Client: The target is a DUF2218 domain-containing protein from Rhizobiaceae.

Target sequence: MPTSVSSVKTDHASRYLQQLCKHWSHKFTIEFNETAGKVPFNPETSLELAADASSLLMTLHVENPQDLDRMQNVVADHLKRFAFREELDVVWTADTSKV

Starting antibody Fv, numbered sequentially along each chain: VH: QVQLKESGPGLVAPSQSLSITCTVSGFSLTSYGANWVRQPPEKGLEWLGMILKGGNAFYNSALKSRLSITKDNSKSQVFLKMNSLQTDDTARYYCAMDNDDLKSDYWGQGTLVTVSA VL: NIMMTQSPSSLAVSAGEKVTMSCKSSQSVYFEFLEKNLLAWYQQKPGQSPKLLIYWASTRYSGVPDRFTGSGSGTDFTLTINSVQTEDLAVYYCHQYLSLRTFGGGTKLEIK

Computed backbone of the complex, before any changes:
């Protein structure tokens, strides 16, 4: 399963996590708390969020690799809308770790 | 300034391969992908394929067996190779910036490739 | 593959007239979690590269005059030019970008 990961440096990771999950909760059933959330966009695409004091870890699962760039951009753009008071550096890397 | 410029052979004999280079500036190929599009004289636009920022390439299914798209991020170059050319492959070949929200629209001027004996 | 069909293939109008052209896709181009149709319109004037006019079916690209209006959803889309100007002489292409990319066959607009 294609996976893309970004660790975004910010002191406000939990706030952004909760804002993202709350934003998408009107359309998806999302369970989240201050440190973790999962957004099930559809059966082939999901976003996992983990927050600590200094970073927001975003893990994007995209079954069809032709959709990877689009989904990365969707997630990054939504995060940046909530982060209007700071410039976030969102860099995605492929997760090549074997299970 | 974002710019894309195609460089190709001009004239190619039938059955040979086409190689075209797109040189980009003003953006990084690690941040945006690229599309290849062709247009035969007096005809419409035909999408050939794309290469995503991560290096995965995808192709028009009707042409997939003859196409290869690759890139060199450090040289800011995208490459199109097409095998087994025929006269109906005569067209202007464009490269264009790929982005999925279309809030940026950048195309090269295109390069004419004529396939003739 | 999502196929795109445009009609008419060509038309001619006088300056100041209203023009409507159609684009139909073989499958929906709706992207649910953006709630947008991933459908664009391009203008190609003679001797030029294509230029983006409309994206998300109805959003004008920067600098595009408001006489250009995109509408439709799902599989049926329309480009309207409310008062055609002489500089609008071009071929107009619809373009889906939901699953790979596909151009329609084009509608050629001529000014009488």
């Amino acid at each position: 399963m294609p996976t893309s990961v970004s660790s975004v440096k910010t002191d406000h990771a939990s706030r952004y996590l909760q804002q993202l999950c709350k934003h998408w909760s009107h359309k998806f059933t999302i369970e989240f708390n201050e440190t973790a959330g999962k957004v099930p966009f559809n059966p082939e695409t999901s976003l996992e969020l983990a927050a600590d004091a200094s970073s927001l870890l975003m893990t994007l699962h995209v079954e069809n690799p032709q959709d990877l760039d689009r989904m990365q951009n969707v997630v990054a753009d939504h995060l940046k809308r909530f982060a209007f008071r700071e410039e976030l550096d969102v860099v995605w890397t492929a997760d090549t770790s074997k299970v | 300034q974002v710019q894309l410029k195609e460089s190709g052979p001009g004239l190619v004999a039938p059955s040979q391969s086409l190689s075209i280079t797109c040189t980009v500036s003003g953006f990084s190929l690690t941040s945006y992908g690229a599309n290849w599009v062709r247009q035969p004289p007096e005809k419409g636009l035909e999408w050939l394929g794309m290469i995503l920022k991560g290096g995965n390439a995808f192709y028009n299914s009707a042409l997939k067996s003859r196409l290869s798209i690759t890139k060199d991020n450090s040289k800011s170059q995208v490459f199109l190779k097409m095998n087994s050319l025929q006269t109906d492959d005569t067209a202007r070949y464009y490269c264009a910036m790929d982005n999925d929200d279309l809030k940026s629209d950048y195309w090269g001027q295109g390069t004419l490739v004529t396939v003739s004996a | 593959n999502i196929m795109m069909t445009q009609s008419p293939s060509s038309l001619a109008v006088s300056a100041g007239e209203k023009v409507t052209m159609s684009c139909k896709s073989s499958q929906s181009v709706y992207f649910e979690f953006l709630e947008k149709n991933l459908l664009a319109w391009y203008q190609q004037k003679p001797g030029q590269s294509p230029k983006l006019l409309i994206y998300w079916a109805s959003t004008r690209y920067s600098g595009v005059p408001d006489r250009f209006t995109g509408s439709g959803s799902g599989t049926d889309f329309t480009l309207t030019i409310n008062s055609v100007q002489t500089e609008d002489l071009a071929v107009y292409y619809c373009h889906q970008y939901l699953s790979l990319r596909t151009f329609g066959g084009g509608t050629k607009l001529e000014i009488k």

Consultant: All structures and binding effects here come from computation rather than measurement.

Client: Light-chain L:L100 lies against the target's Q66 and makes a backbone hydrogen bond to it. Does L:L100W tend to improve or spoil binding?

Consultant: It is predicted to spoil it, so the starting design remains the parent, our best so far. The mutant has no reliable pose. Tryptophan may be too bulky beside Q66.

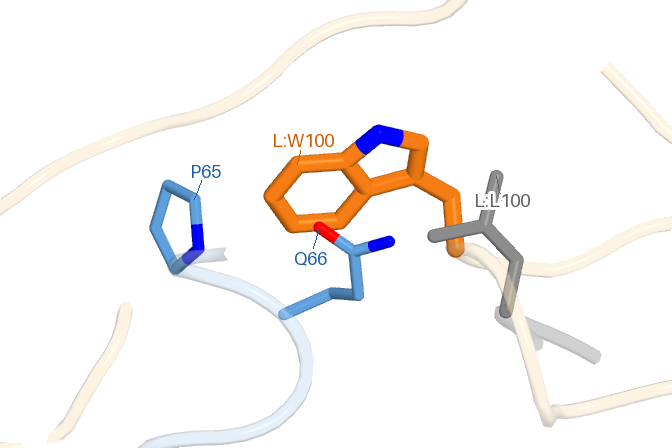
L:L100W near target P65 and Q66, with the old side chain gray, the new one orange and target residues blue. Dashes in these pictures mark polar contacts in a single prediction; some don't hold up in repeat predictions, and the text doesn't count them.

Client: Heavy-chain H:L52 rests on target Q66 and D69. Evaluate H:L52T against the parent.

Consultant: It probably underperforms in the model, and we drop it. Its placement is uncertain, but short, beta-branched threonine may not reach across both residues.

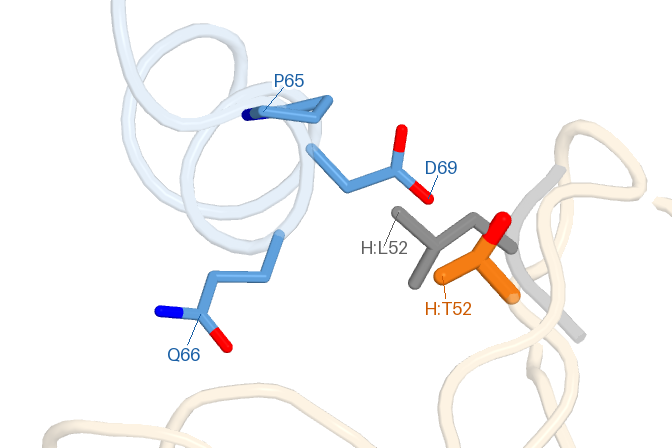
H:L52T with target P65, Q66 and D69.

Client: H:D100 contacts target R70 and hydrogen-bonds to N73, while L:S99 grazes Q66. Say what H:D100E/L:S99G does to the interaction.

Consultant: It is predicted to loosen it greatly, leaving no dependable pose. The longer acid might disturb the N73 bond, or glycine might slacken CDR-L3. We keep neither.

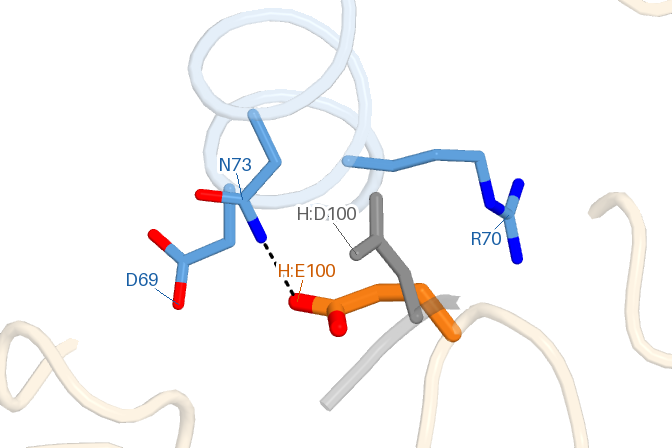
H:D100E with target D69, R70 and N73.

Client: H:F58 covers target P65 and Q66, and L:L38 leans on R70. Would H:F58W/L:L38I be expected to raise or lower binding?

Consultant: Lower it sharply, most likely, so the parent stays. The model cannot place this mutant with confidence. A larger ring or a shifted branch could each upset a close fit.

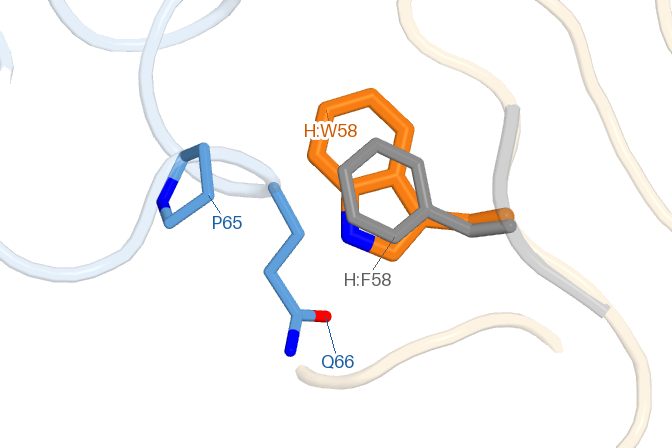
H:F58W laid onto the parent's pose, with target P65 and Q66.

Client: The backbone of L:E32 hydrogen-bonds to target K27, and L:S99 skims Q66. What's L:E32V/L:S99F likely to do?

Consultant: Diminish predicted binding severely, so both are discarded. No trustworthy pose emerges. Losing an acid near K27 could matter, as could adding a bulky ring beside Q66.

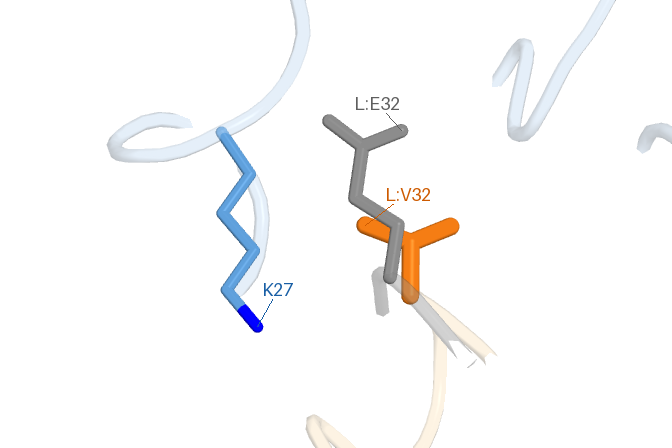
L:E32V with target K27.

Client: L:L100 has its backbone bond to target Q66, and L:R101 sits near the likewise positive R70. Does L:L100P/L:R101P help or hurt?

Consultant: It is predicted to hurt badly, with no settled pose, and we leave it behind. Consecutive prolines remove backbone NH groups and may distort CDR-L3, outweighing any relief from repulsion.

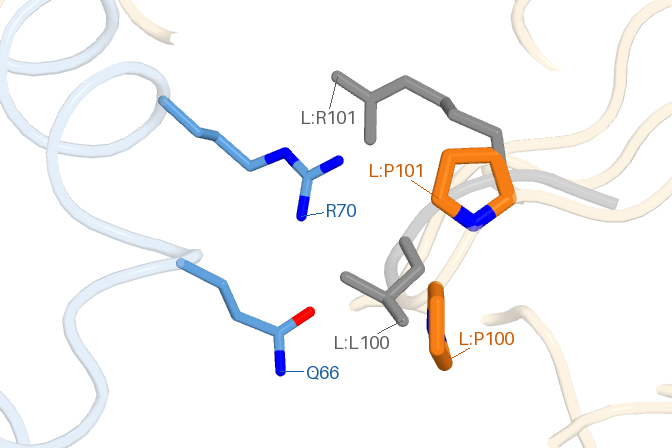
L:L100P/L:R101P laid onto the parent's pose, with target Q66 and R70.

Client: H:N56 only brushes target P65, while H:D100 touches R70 and bonds to N73. How does H:N56Q/H:D100S compare with the parent?

Consultant: It outperforms it in the predictions and becomes the new parent. H:Q56 now lies against P65, and H:S100 keeps the R70 contact and N73 bond. Glutamine's reach may help, or shedding an acid near target D69 and D77; the credit cannot be divided.

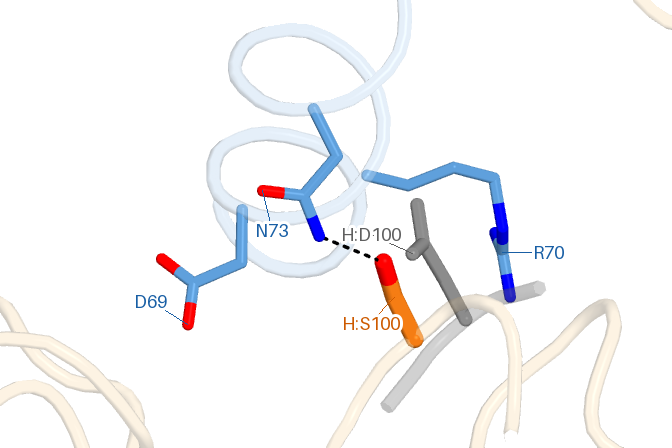
H:D100S with target D69, R70 and N73.

Client: H:K53 rests on target D69, bonds to it through the backbone, and hydrogen-bonds to Q72. The backbone of L:Y97 bonds to R70. What does H:K53N/L:Y97E do to the interaction?

Consultant: It loosens the modelled interaction, so we keep the parent. Both new residues preserve those contacts, but L:F33 leaves target F28 and L:L98 loses its backbone bond to R70. Removing a positive charge beside D69 may also cost something.

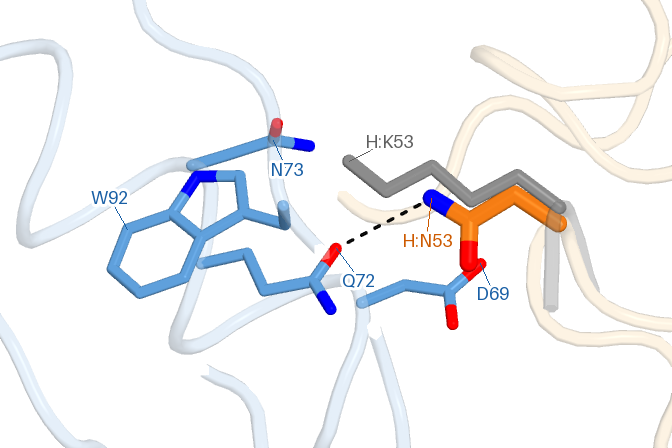
H:K53N with target D69, Q72, N73 and W92.

Client: H:F58 sits over target P65 and Q66, and L:F31 against R70. Should H:F58K/L:F31I raise or lower binding?

Consultant: Lower it substantially, by prediction, and neither carries forward. The pose is unresolved. Both replacements remove flat rings, which often suit proline and arginine surfaces, so either could be responsible.

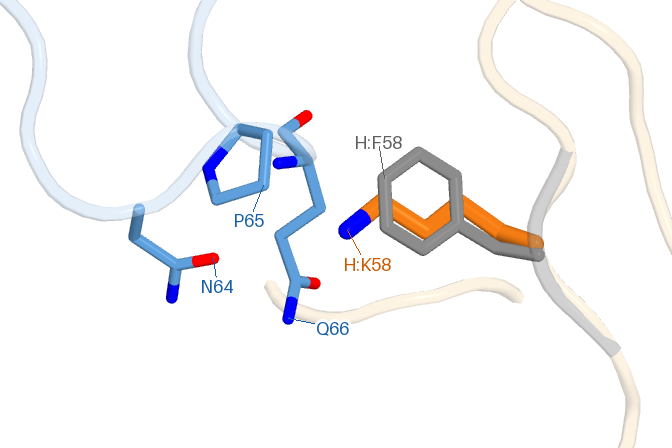
H:F58K laid onto the parent's pose, with target N64, P65 and Q66.

Client: L:F33 nestles against target F28, F41 and M71. What's L:F33V likely to do?

Consultant: Enhance predicted binding greatly, making this the parent. Of those partners, valine keeps only F41, so the contacts don't explain the gain. Perhaps a smaller hydrophobic group lets CDR-L1 settle more comfortably against this patch.

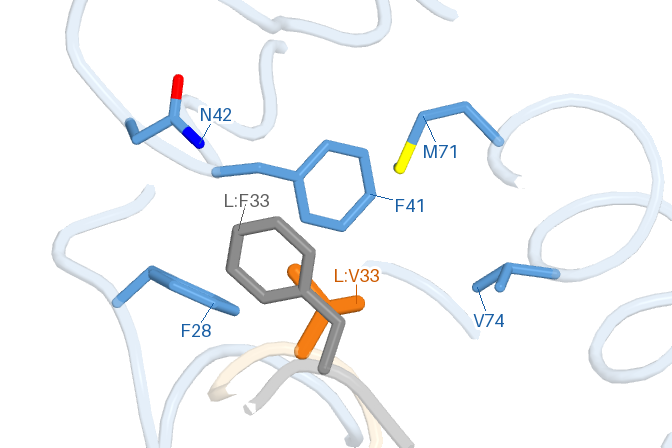
L:F33V with target F28, F41, N42, M71 and V74.

Client: H:L52 still lies across target Q66 and D69, and L:R101 remains near R70's positive charge. Does H:L52Q/L:R101Y improve or spoil binding?

Consultant: It seems to do neither in the model, so the parent stands. H:Q52 bonds to the Q66 backbone and touches D69, while L:Y101 hardly meets R70. H:K53 gains a salt bridge to D69 and L:V33 reaches M71, but H:Q56 leaves P65 and L:L100 loses its Q66 bond. These changes may cancel.

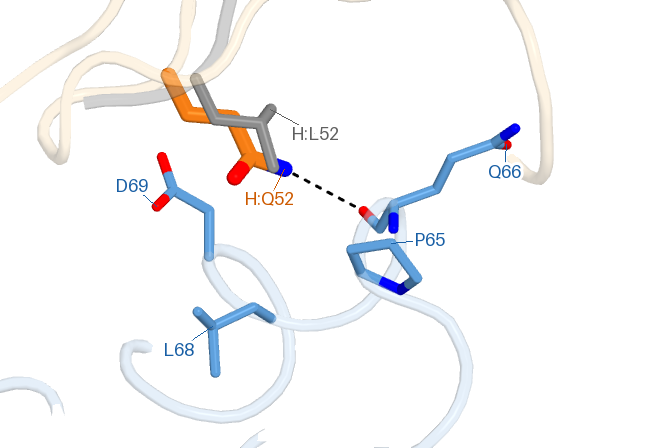
H:L52Q with target P65, Q66, L68 and D69.

Client: L:V33 touches target F41. Evaluate L:V33P against the parent.

Consultant: It is computed to underperform, so valine stays. Proline contacts M71 as well as F41, yet that brings no advantage. Small size evidently isn't enough; proline's constrained backbone and missing NH may suit this loop poorly.

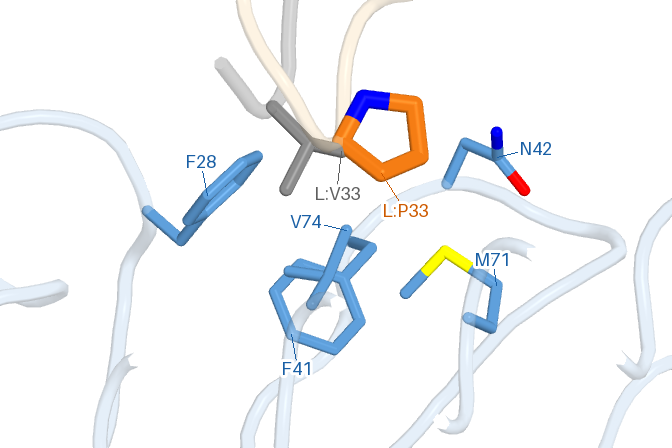
L:V33P with target F28, F41, N42, M71 and V74.

Client: H:K53 engages target D69 and Q72, while H:S100 touches R70 and bonds to N73. Say what H:K53H/H:S100Q does.

Consultant: It loosens the predicted interaction, and we retain neither. H:H53 keeps lysine's contacts and adds a hydrogen bond to D69. H:Q100 lies against D69 and R70 but gives up the N73 bond. That loss, or histidine's weaker charge, could explain the decline.

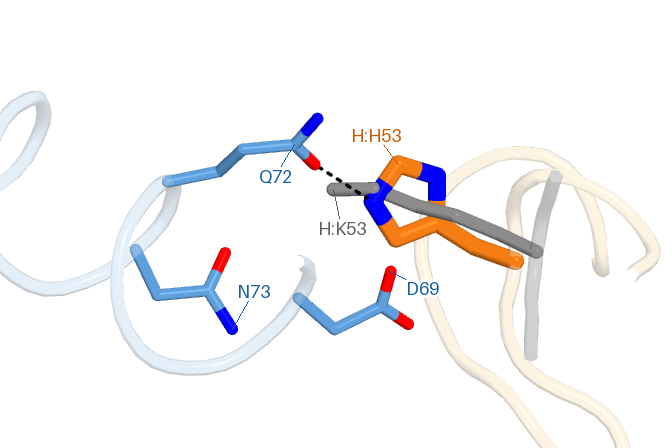
H:K53H with target D69, Q72 and N73.

Client: H:F58 still covers target P65 and Q66. Would H:F58R alone be expected to raise or lower binding?

Consultant: Lower it a great deal, most likely, with no credible pose, so phenylalanine stays. This isolates the position and suggests that a flexible, charged chain cannot substitute for the ring against P65. That fits the earlier lysine mutant too.

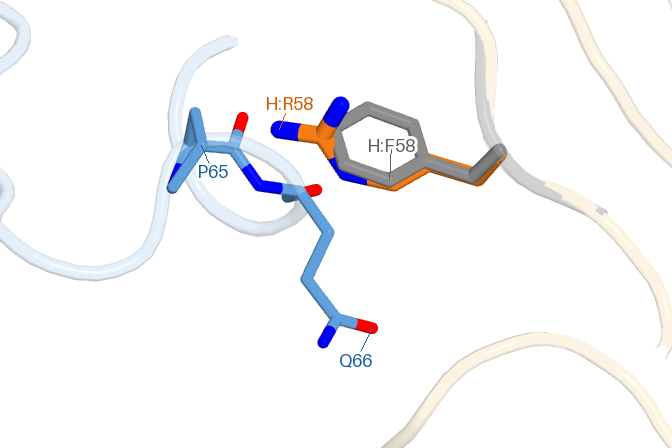
H:F58R laid onto the parent's pose, with target P65 and Q66.

Client: L:L38 presses on target R70, and L:Y97 bonds to it through the backbone. What's L:L38Y/L:Y97F likely to do?

Consultant: Diminish predicted binding markedly, so the parent is unchanged. No pose is convincing. Tyrosine might crowd R70, though the hydroxyl lost at L:97 cannot be ruled out as a cause.

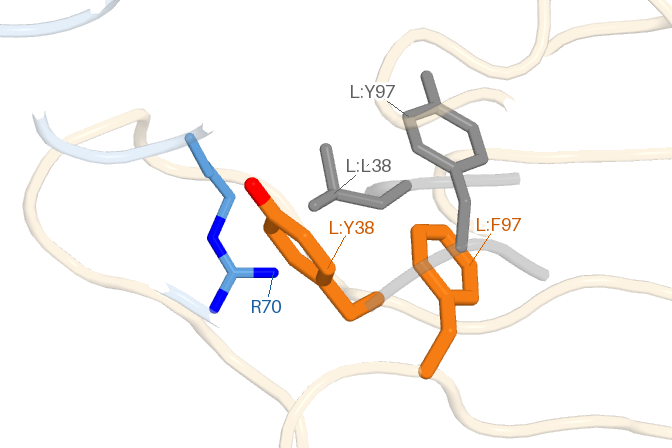
L:L38Y/L:Y97F with target R70.

Client: H:L52 contacts target Q66 and D69, and L:Y97 has that backbone bond to R70. Does H:L52M/L:Y97P improve or spoil binding?

Consultant: It is predicted to improve it, and both enter the parent. H:M52 extends its contacts to P65 and L68, while L:P97 keeps the R70 bond. H:S100 gains a backbone bond to R70, H:K103 forms a salt bridge with D77, and L:V33 reaches M71, although L:E35 slips off K27. Methionine's flexible reach may help, as may proline stiffening CDR-L3.

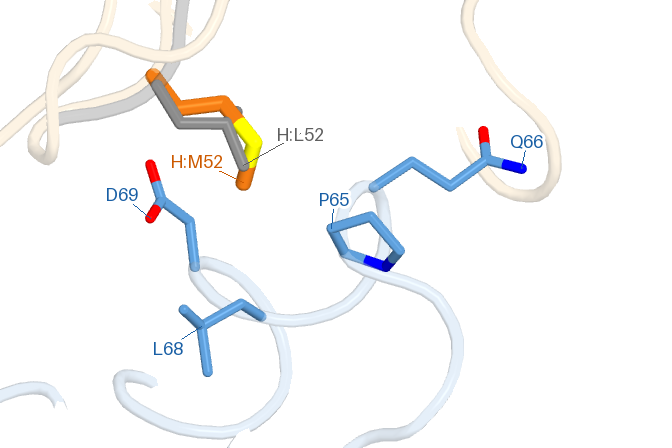
H:L52M with target P65, Q66, L68 and D69.

Client: In this parent, H:F58 still rests on target P65 and Q66, and L:L38 on R70. How does H:F58W/L:L38I compare now?

Consultant: It again falls far short in the predictions and is dropped. H:W58 keeps both contacts, but L:I38 has no stable hold on the target. H:M52 leaves L68, and the backbone bonds from H:S100 to R70 and L:L100 to Q66 disappear. Either replacement may be shifting the fit.

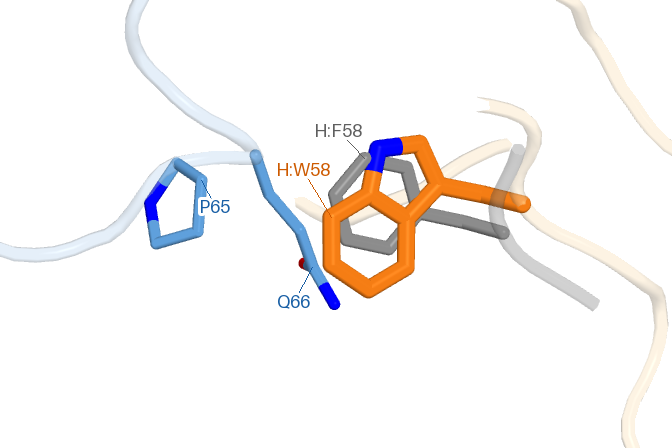
H:F58W with target P65 and Q66.

Client: H:M52 spans target P65, Q66, L68 and D69, while H:S100 touches R70 and bonds to it through the backbone. What does H:M52H/H:S100Y do to the interaction?

Consultant: It tightens the modelled interaction, and we keep both. H:H52 touches just Q66 and D69, while H:Y100 stretches along R70, N73 and V74 and hydrogen-bonds to D77. H:K53 gains a salt bridge to D69, and H:D98 is no longer close to that acid. The H:K103 bridge to D77 and the L:L38 contact with R70 are lost. Tyrosine's coverage of the helix plausibly helps, but its effect isn't isolated.

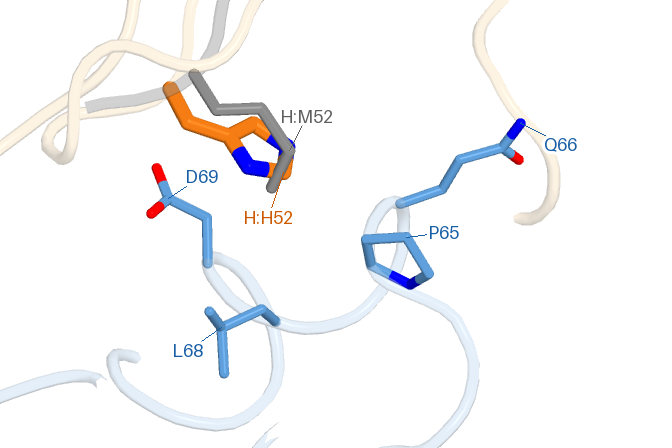
H:M52H with target P65, Q66, L68 and D69.

Client: Which design is best overall?

Consultant: That last mutant, which carries H:L52H/H:N56Q/H:D100Y/L:F33V/L:Y97P relative to the start. It has a confidently modelled interface and far better predicted binding than the starting design.

Final sequence: VH: QVQLKESGPGLVAPSQSLSITCTVSGFSLTSYGANWVRQPPEKGLEWLGMIHKGGQAFYNSALKSRLSITKDNSKSQVFLKMNSLQTDDTARYYCAMDNYDLKSDYWGQGTLVTVSA VL: NIMMTQSPSSLAVSAGEKVTMSCKSSQSVYFEVLEKNLLAWYQQKPGQSPKLLIYWASTRYSGVPDRFTGSGSGTDFTLTINSVQTEDLAVYYCHQPLSLRTFGGGTKLEIK

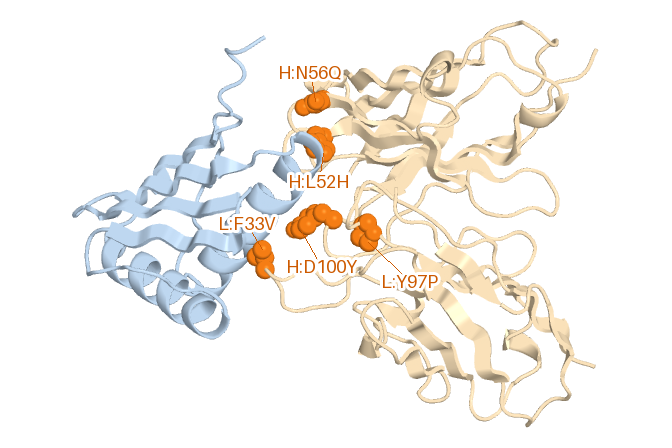
The whole final complex, with the target pale blue, the binder pale orange and side chains that differ from the start as orange spheres.

Client: What does this target want from a binder?

Consultant: The predictions favor a close fit along the target helix from P65 to D77. Near its start, they favor phenylalanine at H:58 over P65 and Q66, leucine at L:100 against Q66, and enough reach at H:52 to span Q66 and D69, as histidine or methionine provides. Lysine at H:53 complements D69 and bonds to Q72 and N73.

Target R70 is held by the ring of L:F31 and the backbones of L:97 and L:98. H:100 does well with a neutral, hydroxyl-bearing residue, finally tyrosine reaching D77, though that evidence comes from paired replacements. The clearest single gain is compact, hydrophobic valine at L:33, which ends up against target W24, F41 and M71, with a backbone bond to W24.

The predictions argue against arginine at H:58, threonine at H:52, tryptophan at L:100, and phenylalanine or proline at L:33. They also warrant caution with changing L:L38 or putting consecutive prolines at L:100 and L:101, although neither was examined apart from other changes or position by position.